# Substitutions in a minibinder against an Aquimarina DUF922 protein

The starting design is a 64-residue minibinder that lays a strand and a helix against a DUF922 domain-containing protein from Aquimarina. All structures here are modeled, so every effect on binding is a prediction, not a measurement.

Target sequence: MRVFAFLLFFSIQLVAQNNENSTKKRVTYSQQPKLTWESFKGFMPSNTDFAASVNTGIGFKWSYSTNQNKIDLQYEVESYVQPYFSWVDENEKDVELLKHEQLHFDITELFARKFRKRLDEYEFGRNIRKAMQKIHGDIEFERIQMQEAYDSETAHSKNEEQQLIWELKIAKLLKDFEAYSE

Starting design: MKERILKVAKEYREKFAGDPDVEIEVWIDDDGGDLTIDVAALFPDMDDAIEFMDAIFKVVEEEQ

Co-folded model of the target and the binder:
Amino acid sequence: MRVFAFLLFFSIQLVAQNNENSTKKRVTYSQQPKLTWESFKGFMPSNTDFAASVNTGIGFKWSYSTNQNKIDLQYEVESYVQPYFSWVDENEKDVELLKHEQLHFDITELFARKFRKRLDEYEFGRNIRKAMQKIHGDIEFERIQMQEAYDSETAHSKNEEQQLIWELKIAKLLKDFEAYSE
Amino acid sequence: MKERILKVAKEYREKFAGDPDVEIEVWIDDDGGDLTIDVAALFPDMDDAIEFMDAIFKVVEEEQ
Repeated sequence: MRVFAFLLFFSIQLVAQNNENSTKKRVTYSQQPKLTWESFKGFMPSNTDFAASVNTGIGFKWSYSTNQNKIDLQYEVESYVQPYFSWVDENEKDVELLKHEQLHFDITELFARKFRKRLDEYEFGRNIRKAMQKIHGDIEFERIQMQEAYDSETAHSKNEEQQLIWELKIAKLLKDFEAYSE
Repeated sequence: MKERILKVAKEYREKFAGDPDVEIEVWIDDDGGDLTIDVAALFPDMDDAIEFMDAIFKVVEEEQ
């Protein structure tokens, strides 16, 4: 009798499992969309001009099943923060700084939603490799550009008027892409 | 196709052996003459996930 191993598509497990171990953890936007200063557990670099840094990223889960006549590709996209690579100058903690770092995470989530939308609109067929590379490349380019513009226009948290403008802009964009939230 | 997919998966498992958040699963059902190969991957870095996907689909395209 053969043992049949059933590998299901990666499901969104209850991913929150950052307890007492010393290994690095990722916390997804869907688990905890709102940062606190407990999201910043890393060591501050010794020679930086910045008061804080949040380390965010986009994870990509995918599965592919080959069948003689069908291609079945499934995917999940998750934005996350890495607390042990995120840091803050303990002497600079305040609400405005936290709002600034929060928007970096919000922008990362926006691009996870944009990625989900572009994947959902993709029609599977020939050129799947080129299509995936283009979707990924466009998303990363646009995300980097928006993150850089955000820091530049807000002077890395020092321009409070621009900070508010950006907060309203991203809140509207997240609402516009609410159908692609996890 | 099976041997080449397993080779790609082995290469990427070795490349990411130090990262516990990377998961690469290959499941093969070769029962009754129907061959099904399932590949599932979790990468915390989207660049790595797409790179692995490209490598797998290159095999699929070349074998078909």

The binder's second strand extends a target sheet, with I37, V39, A41 and F43 making backbone hydrogen bonds to target T66, Y64, W62 and F60, respectively. Its second helix covers the aromatic side chains of that target strand and reaches the neighboring helices, largely through binder M46, I50, M53 and F57. Salt bridges flank this nonpolar patch, linking binder D54 and E61 to target R129, and binder D21 to target R26.

## Trial 1: L35Q and F57Q

Binder L35, in a loop, only grazes target T66, while helical F57 rests against target Y64, I128 and R129. With L35Q and F57Q, the binder is predicted to bind far less avidly than the starting design.

Q57 hydrogen-bonds to target Y64 but leaves R129, and the binder shifts, losing the backbone bond to target F60. Losing the phenyl ring is the likelier cause, although the substitutions are not separated.

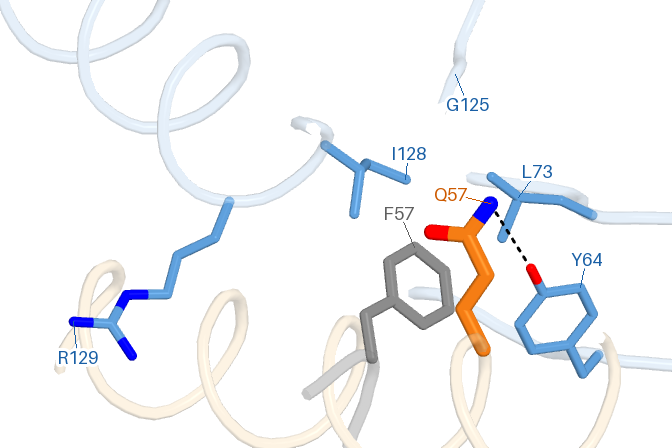
F57Q beside target Y64, I128 and R129, with the old side chain gray, the new one orange and target residues blue. Only one of the repeated predictions is pictured each time, with dashes for its possible hydrogen bonds; some don't hold up in repeat predictions, and the text doesn't count them.

## Trial 2: V26M and E61I

V26, on the binder's first strand, has no steady target contact, whereas helical E61 forms a salt bridge with target R129. With V26M and E61I, modeled binding weakens sharply.

M26 also lacks a steady contact, I61 merely brushes target G125 and R126, and the binder moves. The missing salt bridge probably matters, though methionine could also disturb the binder's fold.

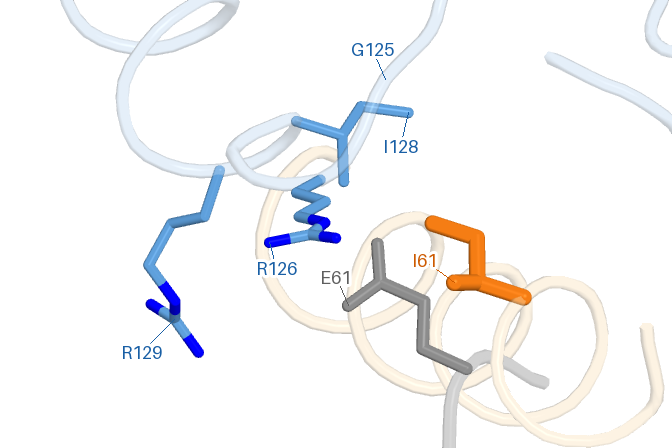
E61I near target G125, R126, I128 and R129.

## Trial 3: M53R

M53 sits midway along the binder's interface helix, among target F60, W62, L73 and M132. Once M53R is in the sequence, expected affinity is much lower.

The binder cannot be placed reliably. Presumably this nonpolar pocket offers nothing to repay the cost of stripping water from a charged side chain.

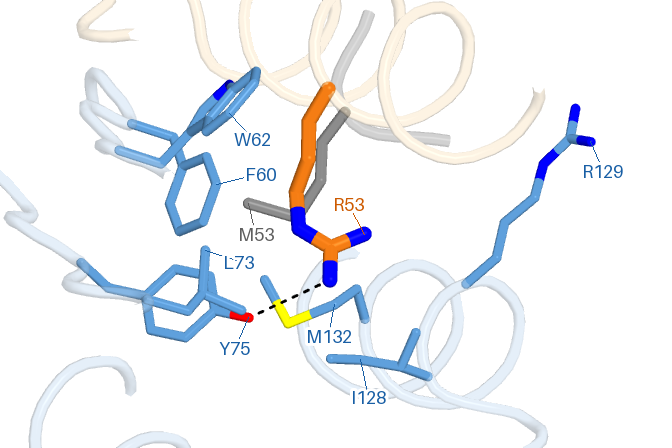
M53R amid target F60, W62, L73 and M132.

## Trial 4: I37N and V39I

Binder I37 and V39 pair with the backbone of target T66 and Y64, and V39 also touches target W62. For I37N with V39I, the predicted call is greatly reduced binding.

No dependable arrangement of the complex emerges. Asparagine favors strands less than isoleucine does and may loosen the pairing, but this trial alone cannot assign blame.

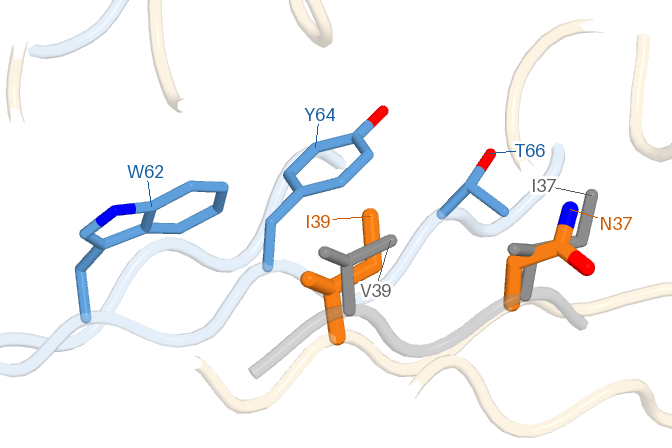
V39I and I37N by target W62, Y64 and T66, with the variant laid onto the earlier design's pose.

## Trial 5: W27F and F57K

Binder W27 has no consistent target partner, while F57 lies between target Y64, I128 and R129. With W27F and F57K, the binder's computed hold loosens greatly.

Its placement is too uncertain to yield contacts. Lysine would put a positive charge in a largely nonpolar site beside target R129, which makes it the stronger suspect.

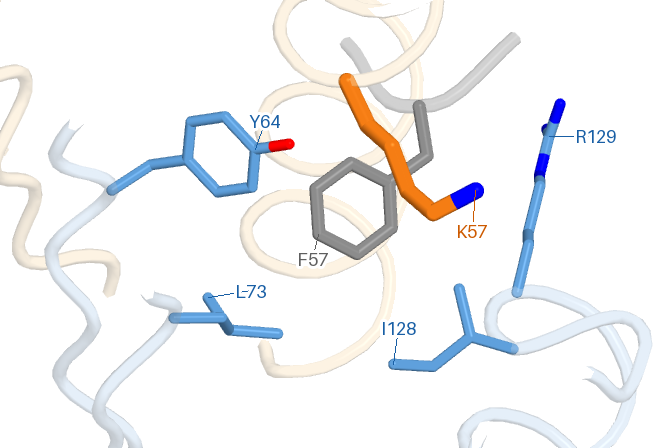
F57K with target Y64, L73, I128 and R129.

## Trial 6: A40K and V60P

A40 on the binder's strand touches target S63, and V60, late in its helix, touches target Y64. With A40K and V60P, the binder is expected to bind less avidly.

K40 still meets target S63 but approaches the like charge of target K61. P60 has no steady contact, and binder E61 lets go of target R129. Charge repulsion and a helix end frayed by proline are both plausible.

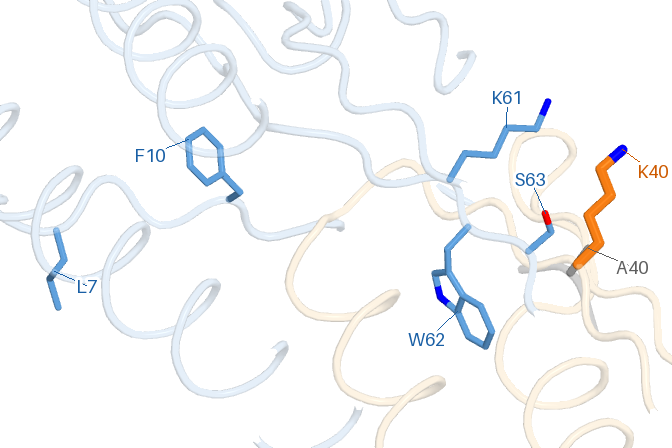
A40K near target K61, W62 and S63.

## Trial 7: W27P and F43Q

Binder W27 makes no lasting target contact, and F43 closes the paired strand with a backbone bond to target F60. With W27P and F43Q, predicted binding falls steeply.

There is no trustworthy pose to inspect. Since neither original side chain packs against the target, damage to the binder's own fold is a reasonable guess.

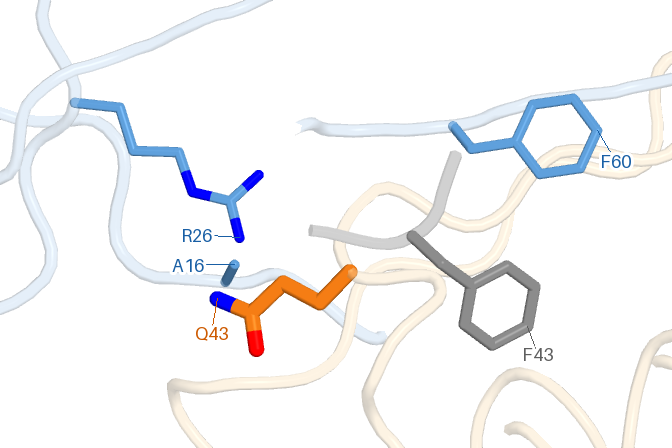
F43Q with target A16, R26 and F60.

## Trial 8: V39I and L42E

On the binder's paired strand, V39 contacts target W62, and L42 lies against target F10 and K61. Once V39I and L42E are in, computed affinity is higher, and this variant replaces the starting design as the running best.

I39 keeps valine's contacts, E42 rests on target K61, and binder I37 now reaches target Y64. Isoleucine may fill the interface better, and glutamate may suit the nearby lysine, though no salt bridge appears. Neither earns sole credit, but I37N now looks the likelier problem in trial 4.

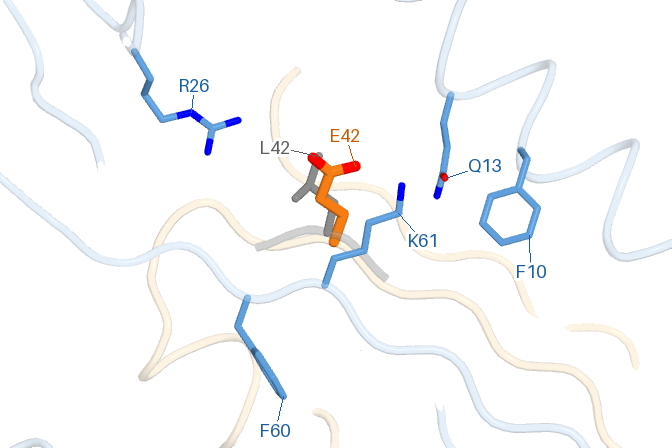
L42E near target F10, R26 and K61.

## Trial 9: F57L

In the running best, binder F57 spans target W62, Y64, I128 and R129. For F57L alone, the prediction is a large loss of binding.

L57 retains only target Y64, and the binder shifts. Because leucine is also nonpolar, the site appears to need the reach and flat shape of the ring as well as its hydrophobicity.

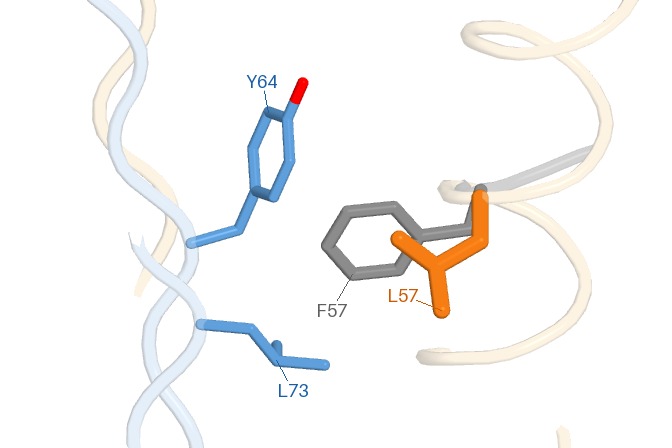
F57L by target Y64 and L73, with the old binder laid onto the new pose.

## Trial 10: M53Y and F57W

Binder M53 contacts target F60, W62 and M132, and F57, a helical turn away, fills the adjoining site by target Y64 and I128. With M53Y and F57W, the modeled grip slackens severely.

The complex has no convincing pose. The larger side chains may overfill the space beneath the helix, though either could be responsible alone.

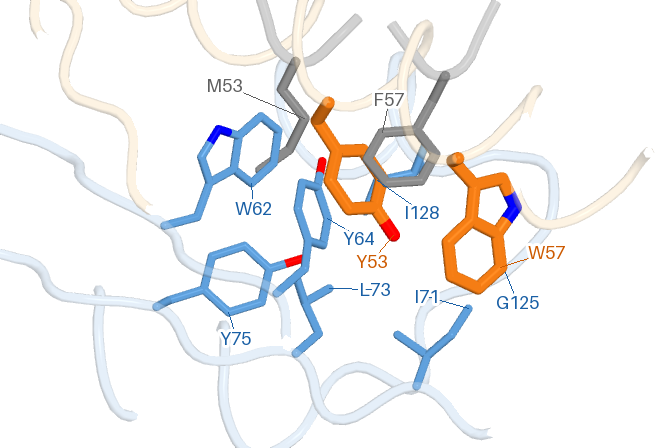
M53Y and F57W among target W62, Y64, L73, Y75 and I128.

## Trial 11: E42Y

E42, on the binder's paired strand, leans on target K61. With E42Y, the binder is predicted to bind more avidly, and tyrosine joins I39 in the running best.

Y42 lies across target G59, F60 and K61. The gain belongs to this substitution, probably because a broad ring covers more of the target strand. A negative charge here appears dispensable.

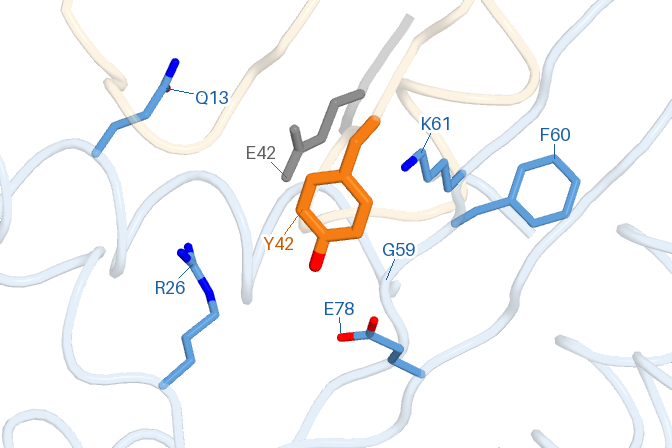
E42Y with target R26, G59, F60, K61 and E78.

## Trial 12: I39Y and I50V

Binder I39 touches target W62 from the strand, while helical I50 meets target F60, M132 and H136. With I39Y and I50V, computed binding weakens greatly.

Y39 adds contact with target Y64 as binder I37 loses it, and V50 keeps the same partners. These contacts hardly explain so large a drop, though crowding at 39 or looser packing at 50 could contribute.

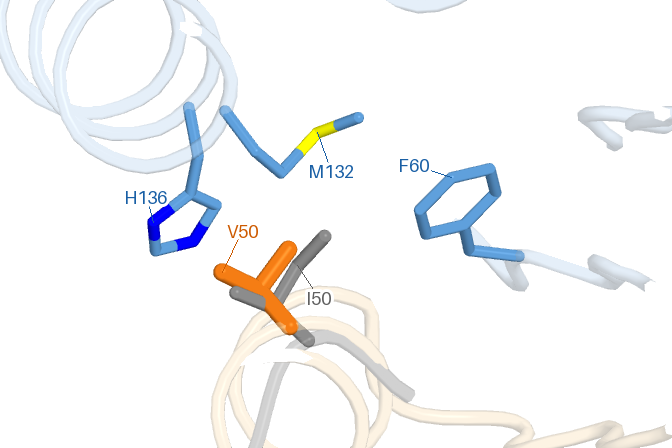
I50V against target F60, M132 and H136.

## Trial 13: I39R and M53A

Binder I39 and M53 both press on target W62, one from the strand and one from the helix. Once I39R and M53A are present, predicted affinity is far lower.

No reliable binding geometry is found. Arginine brings charge to the aromatic patch while alanine would leave a cavity, and either might undo the packing.

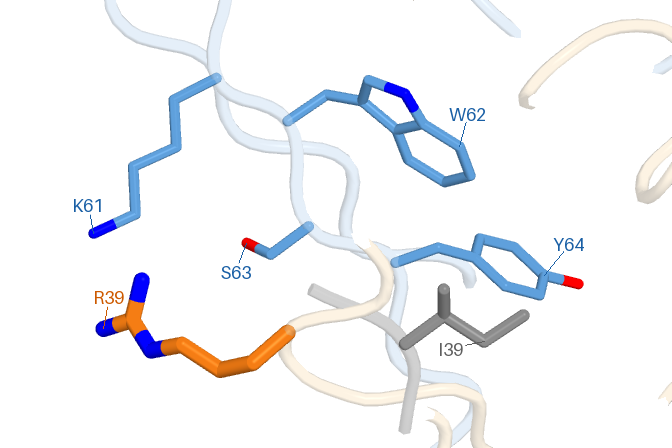
I39R by target K61, W62, S63 and Y64, with the variant laid onto the earlier design's pose.

## Trial 14: E51A and F57A

On the binder's helix, E51 has no regular target contact, while F57 bridges target W62 and Y64 to I128 and R129. For E51A with F57A, the modeled verdict is much poorer binding.

A51 stays clear of the interface, and A57 keeps only target R129. Removal of the ring is the probable cause, in line with F57L.

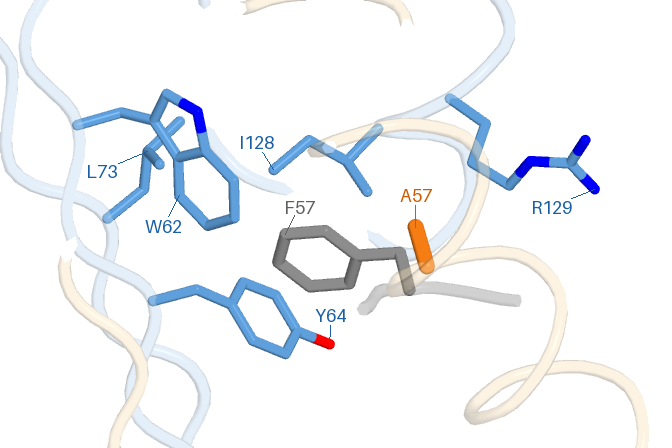
F57A with target W62, Y64, I128 and R129.

## Trial 15: F57I and V60Y

Binder F57 sits firmly against target Y64 and its neighbors, whereas V60, a turn along the helix, now only skims that tyrosine. With F57I and V60Y, the predicted hold becomes far looser.

Y60 reaches target Y64 and T66, but I57 scarcely meets target I128. The binder shifts, and its M46 parts from target I58. An aromatic ring at 60 apparently cannot replace the one at 57.

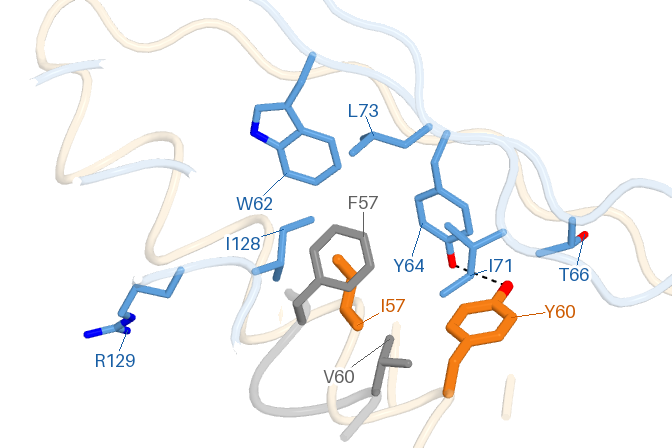
F57I and V60Y near target Y64, T66, I128 and R129.

## Trial 16: P20Q and F52V

Binder P20, in a loop, brushes target K24, and helical F52 lies against target W62. With P20Q and F52V, the binder is expected to bind much less avidly.

Q20 only grazes target N19, and V52 hardly reaches target W62. Lost aromatic packing is a likely reason, although removing proline could also slacken the loop.

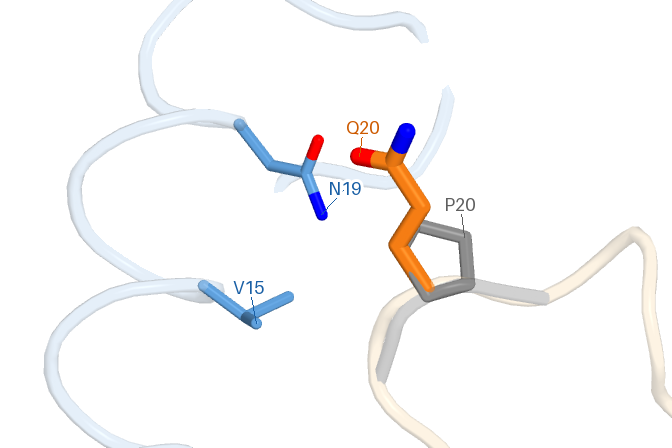
P20Q near target V15 and N19, with the old binder laid onto the new pose.

## Trial 17: A40N and D47G

A40 on the binder's strand now makes only glancing contact with target W62 and S63. D47, early in its helix, hydrogen-bonds to target H136 but lies near the like charge of target E140. With A40N and D47G, modeled binding improves, and both enter the running best.

N40 hydrogen-bonds to target S63, G47 largely gives up target H136, and binder M46 gains target I139. The new hydrogen bond, relief of charge repulsion, or both may account for the gain.

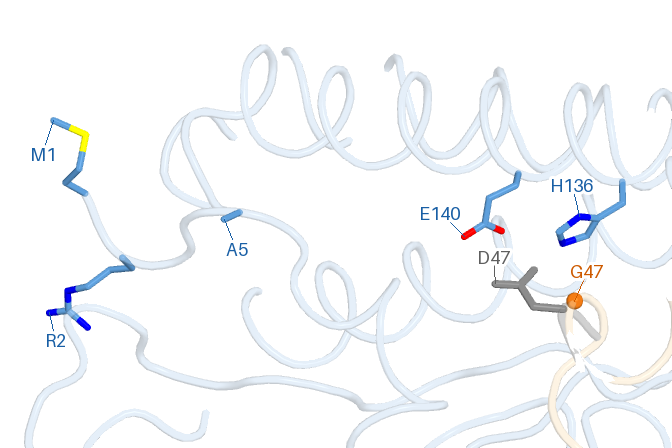
D47G beside target H136 and E140.

## Trial 18: M46A

M46, at the start of the binder's interface helix, bonds to the backbone of target I58 and nestles among target I58, F115, H136, I139 and E140. Once M46A is in the sequence, expected affinity is about the same, and the running best keeps methionine.

A46 retains the backbone bond and packing with target I58 but loses the other partners. New contacts elsewhere may compensate, as binder G47, I50 and M53 engage target H136, Q133 and Y75, respectively. A side chain with many neighbors can evidently still be replaceable.

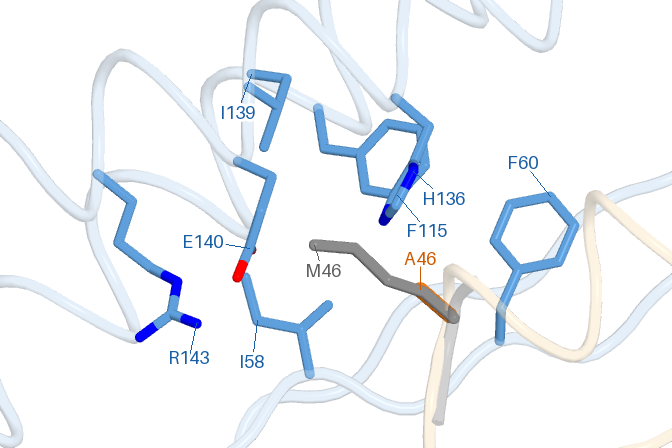
M46A among target I58, F115, H136, I139 and E140.

## The final design: V39I, A40N, L42Y and D47G

The best design overall comes from trial 17. It is predicted to bind far better than the starting design, and its interface is modeled with confidence.

Final sequence: MKERILKVAKEYREKFAGDPDVEIEVWIDDDGGDLTIDINAYFPDMGDAIEFMDAIFKVVEEEQ

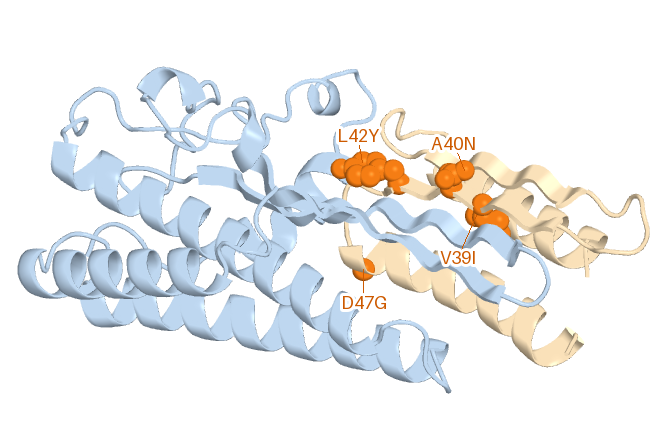
The whole final complex, with the target pale blue, the binder pale orange and side chains that differ from the start as orange spheres.

## What this target wants from a binder

The predictions favor a strand that pairs with target F60 through T66, alongside a helix that covers target F60, W62 and Y64. On that helix, the clearest preferences are phenylalanine at binder position 57, where even leucine falls far short, and a flexible, nonpolar methionine at 53. Keeping binder I50, F52 and the E61 salt bridge to target R129 also looks sensible, though that evidence comes from paired substitutions. Binder position 46 accepts methionine or alanine, with its backbone bond intact either way.

On the binder's strand, the predictions favor tyrosine at 42, which in the final model also hydrogen-bonds to target R26 and E78. Less directly, they support branched, nonpolar isoleucines at 37 and 39, and a neutral hydrogen-bonding asparagine at 40 together with glycine in place of the acid at 47. They argue against putting charge into the aromatic patch, shrinking or enlarging the side chains at its center, and, more tentatively, introducing proline at binder positions 27 or 60.